# Fitting a minibinder to a DUF7793 domain

An isoleucine sits on the surface of a helix in the DUF7793 domain-containing protein from Saprospira, an oily side chain of the kind proteins usually bury. Two phenylalanines follow on successive turns, with asparagines and arginines nearby. This is the target site for a 74-residue, three-helix minibinder.

Target sequence: MEKELMITPIAKLWQLGPKLLRVEYLPVVTEIEKIDAHFALLTEHFGKELYMLVDIRQVRSANAKARRHIAKNNDVTAAAAIIVNNGPSAIIGNFFLRFDGPPFPAKLFTQEEKALNWLNKQN

Starting binder: SEKEKRDLKRNIKKGVADMEKYAKEAKDPKKAEKKFEGFKEVIEKQAKHAGLEEDKTYQKLMKRLNKIIEKLKQ

Structure prediction before any mutation:
């Protein structure tokens, strides 16, 4: 994979198209201020209505407050395909979608190619 | 690996605790029950894949989860 375009306080970013980003969350996502800075950077550099290929396979910790904050304050996302593996990230991702309730179409995948295909159909 | 098992158990524990809080605040018990059953299936699948079915900590967490679901059915 090519070197990331930028690193926000909570994620590494790649741009795959004009409104299509790949987002790899860092292992710990717990600080509200870092989450706010991340979305401010996304808005500043890419605007809104972004299609997100989101890799959370490296996430070890994302507390409930942080997850709910992301769901309520992510106003830049048009749709998200979320990549998990079997194990800890599957628990985090499934809880997020079922209970934290993001306001945009979102679906879980274990294969990045399938996630990207689904996401392209949302655009 | 033992690290993956520990991380998985930690995330299950956090999920069950979050579900207990969610159940206390739920306005629609039938809708909450459906979400909890769906998440229970996810937990069971991940635990089976990781070989945790006989783990005592896991079994205690699933008993907690089942109690929440039974309360929602009332």
């Amino acid at each position: 994979m090519e070197k990331e375009l930028m690193i926000t306080p909570i994620a590494k970013l790649w741009q795959l198209g004009p409104k299509l980003l790949r987002v790899e969350y860092l292992p710990v996502v717990t600080e509200i201020e870092k989450i706010d800075a991340h979305f401010a950077l996304l808005t500043e550099h890419f605007g809104k209505e972004l299609y997100m290929l989101v890799d959370i396979r490296q996430v070890r910790s994302a507390n409930a407050k942080a997850r709910r904050h992301i769901a309520k304050n992510n106003d830049v996302t048009a749709a998200a395909a979320i990549i998990v593996n079997n194990g800890p990230s599957a628990i985090i991702g499934n809880f997020f979608l079922r209970f934290d309730g993001p306001p945009f179409p979102a679906k879980l995948f274990t294969q990045e190619e399938k996630a990207l295909n689904w996401l392209n159909k949302q655009n | 690996s033992e690290k993956e098992k520990r991380d998985l158990k930690r995330n299950i524990k956090k999920g069950v605790a979050d579900m207990e809080k969610y159940a206390k605040e739920a306005k629609d018990p039938k809708k909450a029950e459906k979400k909890f059953e769906g998440f229970k299936e996810v937990i069971e699948k991940q635990a089976k894949h990781a070989g945790l079915e006989e783990d005592k900590t896991y079994q205690k967490l699933m008993k907690r989860l089942n109690k929440i679901i039974e309360k929602l059915k009332q």

That isoleucine is the target's I91, and the phenylalanines are F95 and F99. At the start, the binder's first two helices lie against them. Binder L8, N11, I12 and Q46 gather around I91, binder M19, Y22, K35 and F36 meet F99, and binder F39 spans the stretch between.

Each design below is compared with the incumbent, the best design so far. All structures and effects on binding are computed predictions, untested by experiment.

## 1. D18P

D18P ranks far worse than the starting design. The original aspartate, in binder helix 1, forms a salt bridge with target R67 and rests against target F95. With proline there, the binder cannot be placed reliably. Proline removes the negative charge and lacks the backbone NH that a helix uses for hydrogen bonding, so either loss could be responsible.

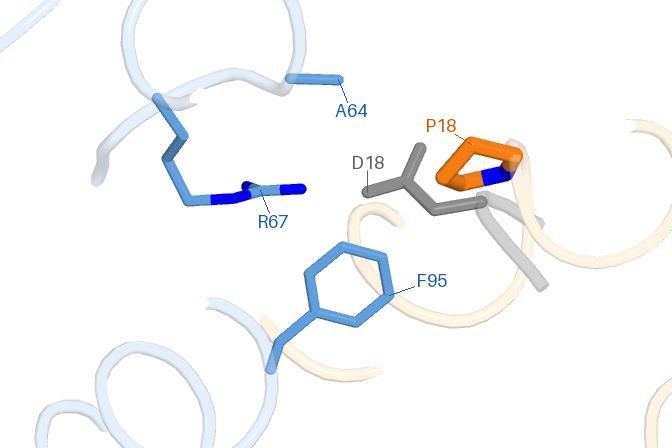
D18P beside target A64, R67 and F95, with the old side chain in gray, the new one in orange and target residues in blue. Only one of the repeated predictions is pictured each time, with dashes for its possible hydrogen bonds; the text goes by what most predictions agree on, which may be fewer bonds.

## 2. K14R+D18R+G38N

K14R+D18R+G38N scores far below the incumbent. Beforehand, binder K14 in helix 1 only grazes target S61, and binder G38 in helix 2 only grazes target R98. Afterward, no dependable complex emerges. D18R puts a positive charge where an acid paired with target R67, making repulsion plausible, though the other changes may contribute.

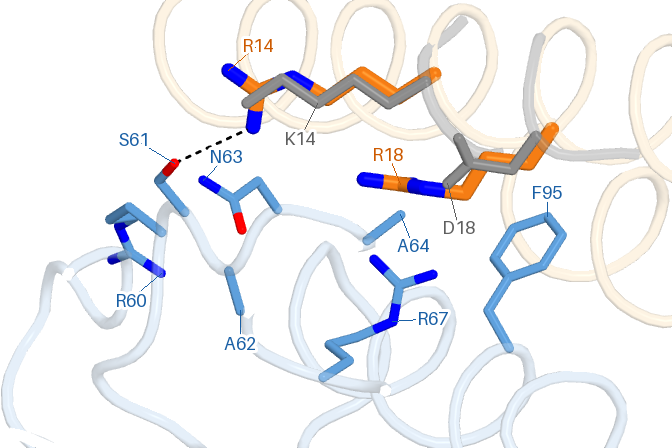
D18R and K14R near target R60, S61, A64, R67 and F95.

## 3. D18R+F36I+G38D

With D18R+F36I+G38D, the design ranks far worse. The charge reversal now comes with a smaller side chain at binder position 36, which faced target F99, and an acid at 38. The binder's placement is too uncertain to read new contacts. D18R is shared with the previous design, which adds to the suspicion without isolating it.

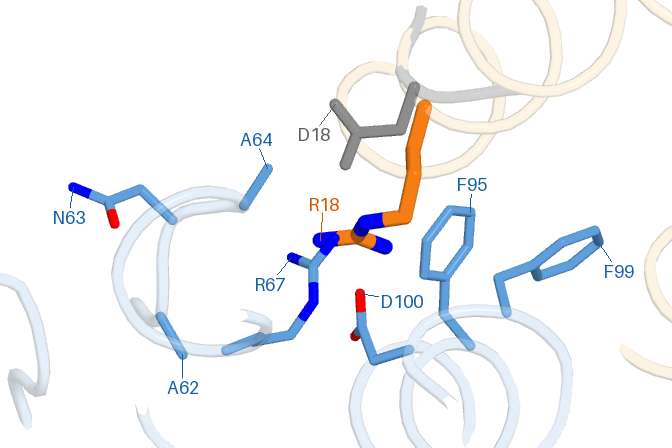
D18R laid onto the earlier design's pose, near target A64, R67, F95, F99 and D100.

## 4. F36S+Q46K

F36S+Q46K also lands far below the incumbent. Both positions lie in binder helix 2. F36 leans on target F99, while Q46 lies against target N86, A90 and I91 and hydrogen-bonds to N86 and the backbone of target G87. The variant has no trustworthy bound arrangement. Serine offers an aromatic ring little nonpolar surface, and lysine brings a charge close to hydrophobic residues, so either could be costly.

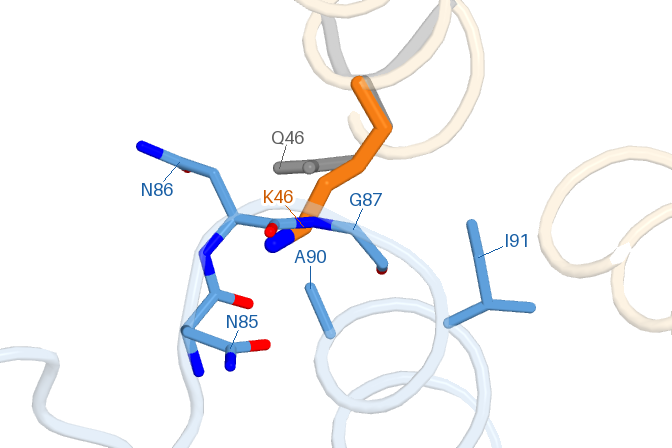
Q46K laid onto the earlier design's pose, beside target N86, G87, A90 and I91.

## 5. L8V+N11L+Q46M

The combination L8V+N11L+Q46M ranks worse. In binder helix 1, V8 keeps target P88 but no longer reaches G87 or I91, and L11 touches target P88, I91 and I92 without asparagine's hydrogen bond to the P88 backbone. Binder M46 keeps glutamine's packing but not its hydrogen bonds. Binder D7 and I12 also lose touch with target P88 and I91, respectively. These scattered losses may add up, but no single change can be blamed.

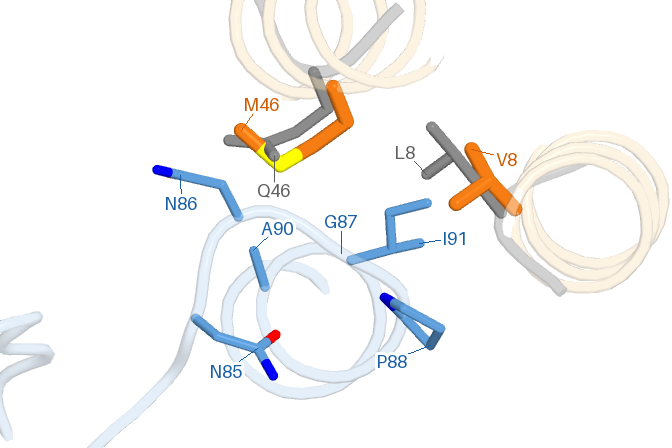
Q46M and L8V around target N86, G87, P88, A90 and I91.

## 6. M19I+Y22V

M19I+Y22V scores about level with the incumbent, which stays. In binder helix 1, I19 meets target F95 and F99 as methionine did, whereas V22 only skims the rings after replacing a tyrosine that rested on F99. The tyrosine appears dispensable, at least while position 19 stays hydrophobic.

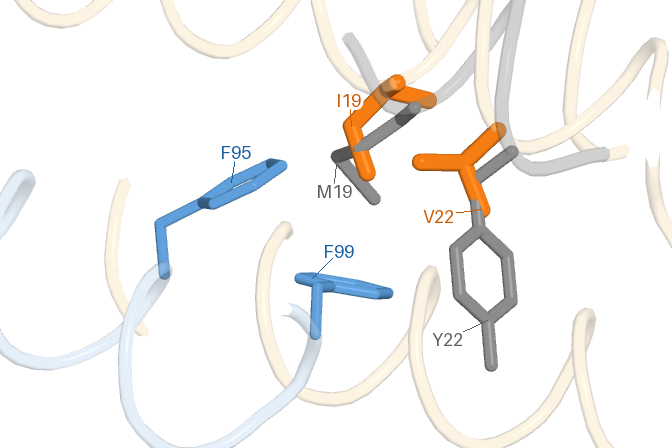
M19I and Y22V facing target F95 and F99.

## 7. F36I

On its own, F36I ranks better and becomes the incumbent. Isoleucine contacts target F99 just as phenylalanine did, and the differences turn up elsewhere. Binder H49 gains a hydrogen bond to target N86, binder N11 moves its hydrogen bond from the backbone of target P88 to that of R60, and binder D7 and L8 let go of P88.

The smaller side chain may let the helices settle differently. The result also suggests that D18R, G38D or the combination caused the trouble in design 3.

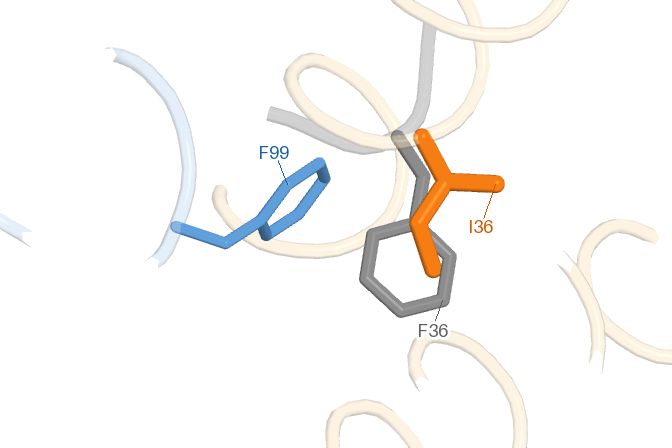
F36I next to target F99.

## 8. E4L+L8K

E4L+L8K scores far below the new incumbent. Near the start of binder helix 1, E4 has no consistent partner, while L8 sits against target G87 and I91. The variant cannot be positioned with confidence. A charged lysine facing that nonpolar surface is the likelier cause, although E4L is not cleared.

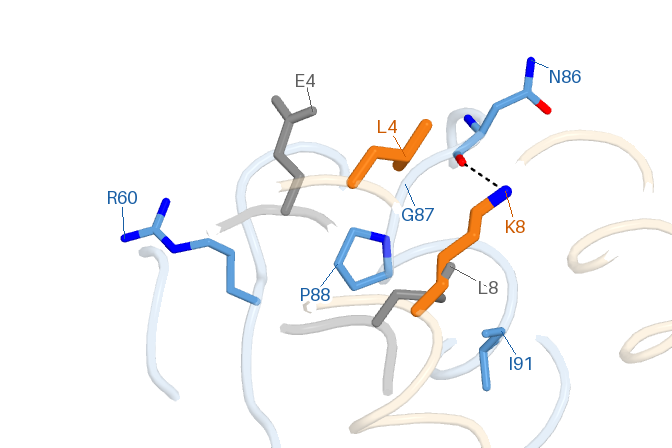
L8K and E4L near target R60, G87, P88 and I91.

## 9. F39M+Q46Y

F39M+Q46Y scores above the incumbent, and both changes carry forward. In the middle of binder helix 2, M39 retains phenylalanine's contacts with target I91, N94, F95 and F99, giving up R98. Binder Y46 still lies against target N86, A90 and I91, without glutamine's hydrogen bonds.

Binder D7, L8 and N11 reconnect with target P88, while L8's contact with target G87 and the hydrogen bonds to target R60 disappear. Flexible methionine may fit the patch more comfortably, but the contacts do not clearly explain the gain.

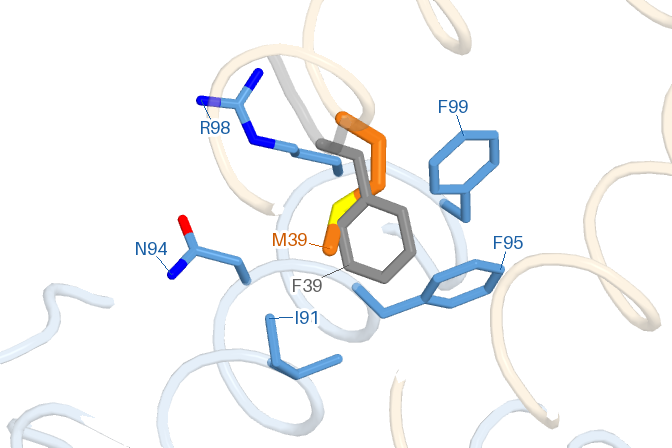
F39M among target I91, N94, F95, R98 and F99.

## 10. N11V+Y46Q+I68V

N11V+Y46Q+I68V ranks better and takes over as the incumbent, keeping I36 and M39. Binder V11 gives up a backbone hydrogen bond and nestles against target P88, I91 and I92, a nonpolar setting that should suit valine. The restored binder Q46 again hydrogen-bonds to target N86 and the G87 backbone. Binder position 68, in helix 3, has no lasting target contact either way.

Among other shifts, binder K35 gains a hydrogen bond to the backbone of target R98, while binder D18 and I36 part from target F95 and F99, respectively. The credit cannot be divided among the changes.

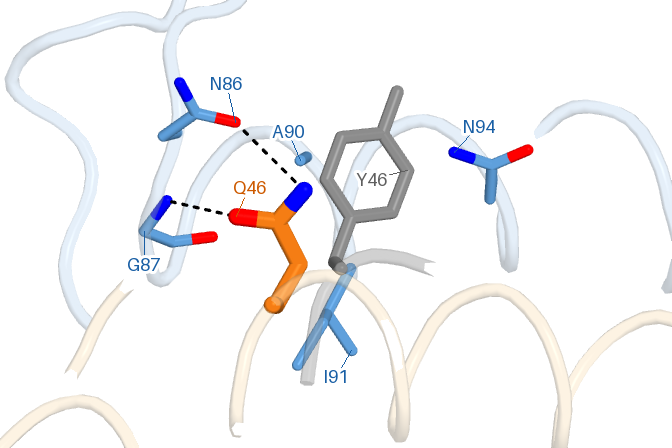
Y46Q beside target N86, G87, A90, I91 and N94.

## 11. D7G+D18E+K35L

D7G+D18E+K35L leaves the ranking about where it is and is not kept. In the incumbent, binder D18 only brushes target A64 and R67. The longer glutamate forms a salt bridge with R67 and reaches target A64 and F95, but also approaches the negative charge of target D100.

Meanwhile, binder G7 loses target R60, and binder L35 keeps target F99 without the hydrogen bond to R98. Binder L8 and V11 slip off target I91 and I92, respectively. Gains and losses plausibly cancel.

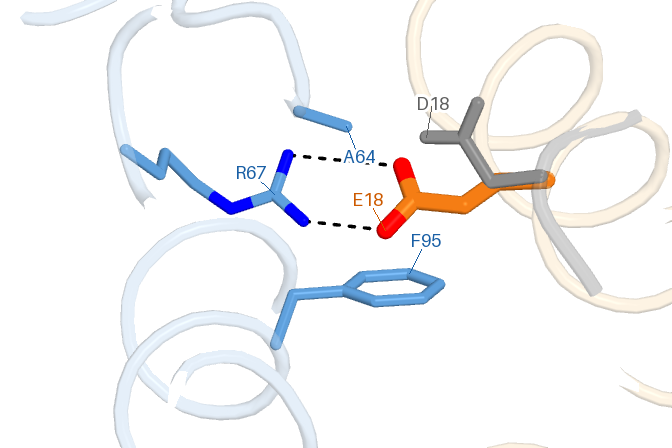
D18E near target A64, R67 and F95.

## 12. R10M+Y22F+I43K

The design with R10M+Y22F+I43K ranks far worse. In the incumbent, binder Y22 rests on target F99, while binder R10 and I43 make only glancing contact with target R60 and I91, respectively. No convincing complex is predicted for the variant. Y22F keeps the ring, and design 6 tolerates a bigger change there, so I43K is a likelier suspect. It puts a charge near I91 and might disturb the binder's own core, though R10M could also matter.

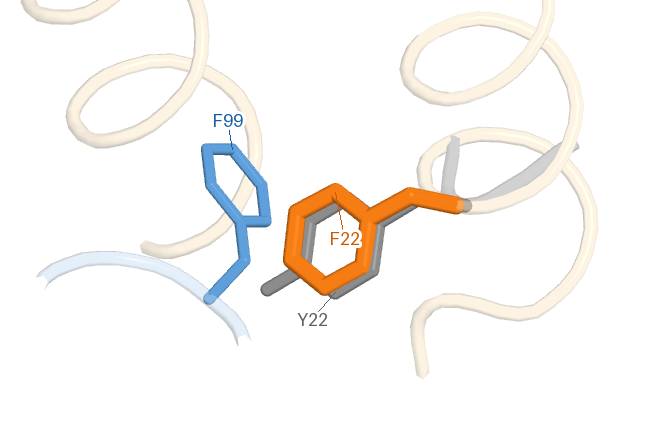
Y22F laid onto the earlier design's pose, next to target F99.

## 13. Y22Q

Y22Q roughly ties with the incumbent, so tyrosine stays. Glutamine keeps the contact with target F99. Binder D18 picks up a salt bridge with target R68 and binder I36 returns to F99, while binder K35 loses its hydrogen bond to target R98. This single change indicates that position 22 does not need an aromatic ring.

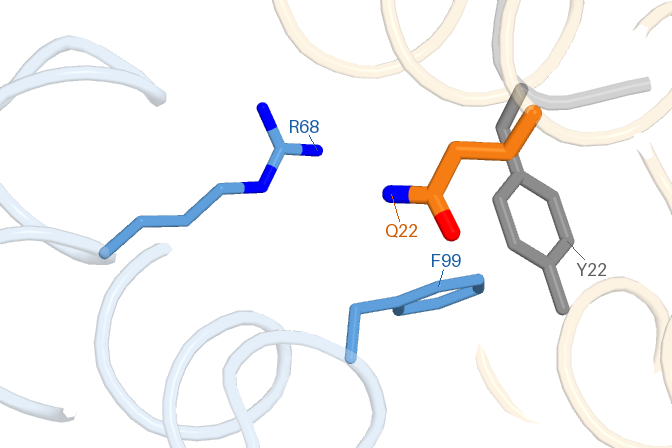
Y22Q with target R68 and F99.

## 14. L8V

L8V scores about the same as the incumbent and is not adopted. Valine holds on to target G87 and P88 but falls short of I91, which binder V42 also stops touching. A shorter hydrophobic residue seems acceptable here. That hints that L8V alone does not explain design 5, although the surrounding sequence now differs.

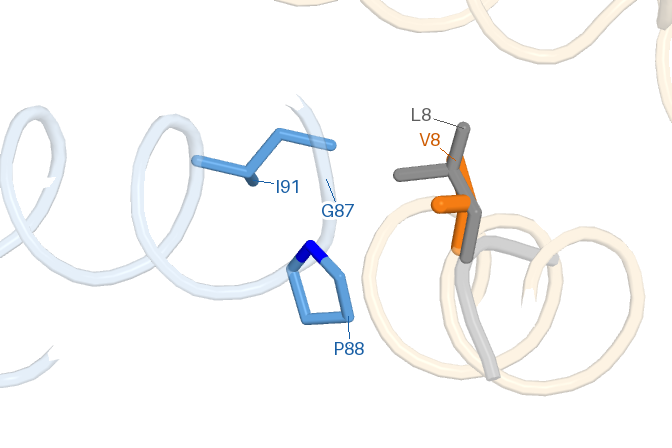
L8V beside target G87, P88 and I91.

## 15. M19G+Q46A

M19G+Q46A falls far below the incumbent. Binder G19 has no side chain to cover target F95 and F99. Binder A46 scarcely reaches target N86 and I91 and lacks glutamine's hydrogen bonds, and binder H49 loses its bond to N86 too. New contacts from binder I36, M39 and I43 do not compensate. Stripping both ends of the interface probably explains the drop, and glycine may also loosen helix 1.

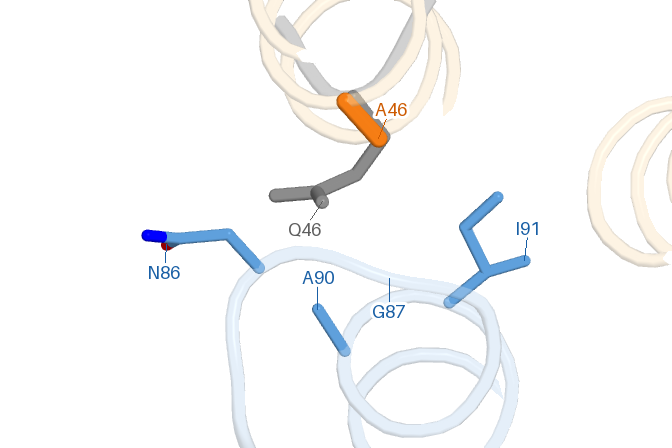
Q46A facing target N86, G87, A90 and I91.

## 16. V42Y

V42Y ranks worse than the incumbent. In binder helix 2, valine fits against target I91 and N94, and tyrosine keeps those while adding A90. Binder D18, I36 and M39 gain contacts too, but binder L8 loses target P88 and I91, and binder D7 loses target R60. The bulky ring may tilt the binder and lift the start of helix 1 away.

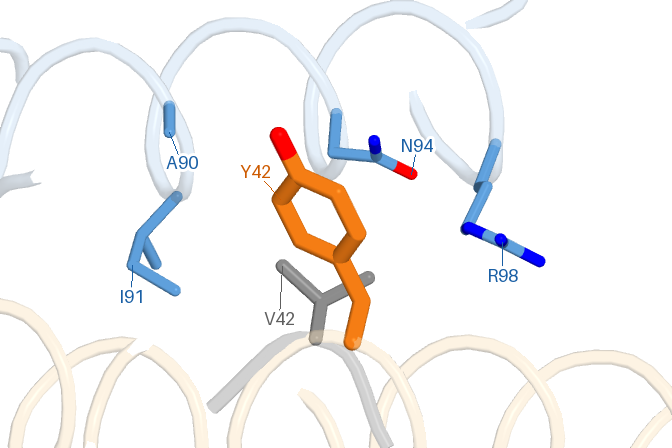
V42Y among target A90, I91, N94 and R98.

## What this target wants

Design 10 is the best overall, ranking far better than the start with a confidently predicted interface. Its net changes are N11V+F36I+F39M+I68V.

Final binder: SEKEKRDLKRVIKKGVADMEKYAKEAKDPKKAEKKIEGMKEVIEKQAKHAGLEEDKTYQKLMKRLNKVIEKLKQ

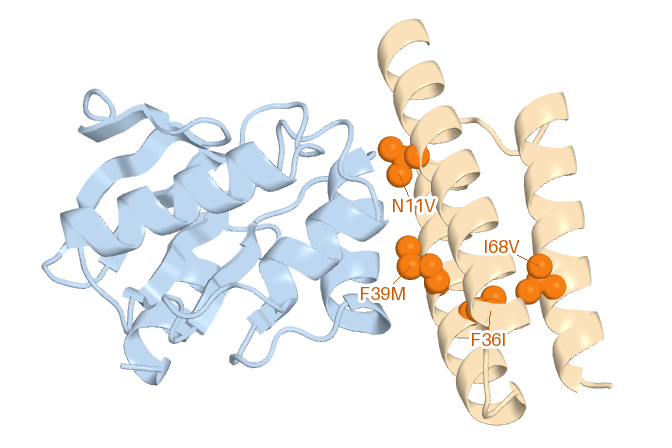
The whole final complex, with the target in pale blue, the binder in pale orange and side chains that differ from the start as orange spheres.

The predictions favor moderately sized hydrophobic side chains along the target helix. Binder L8, V11, I12 and V42 surround target I91, binder M19 covers target F95 and F99, and binder M39 links the two areas. Valine is tolerated at binder position 8 and isoleucine at 19. Isoleucine outranks phenylalanine at 36, the only gain traced to a single change, while position 22 is permissive.

At the edges, the best design uses polar groups: binder Q46 and H49 hydrogen-bond to target N86, Q46 also to the backbone of target G87, and binder K35 to the backbone of target R98. Glutamine is not obligatory at 46, since tyrosine appears in an improved design. An acid, aspartate or glutamate, is favored at binder position 18 near target R67.

The predictions argue against proline at binder position 18 and tyrosine at 42. With less certainty, because these changes come in combinations, they also disfavor arginine at 18, serine at 36, lysine at 8, 43 or 46 near target I91, and cutting back the side chains at 19 and 46 together.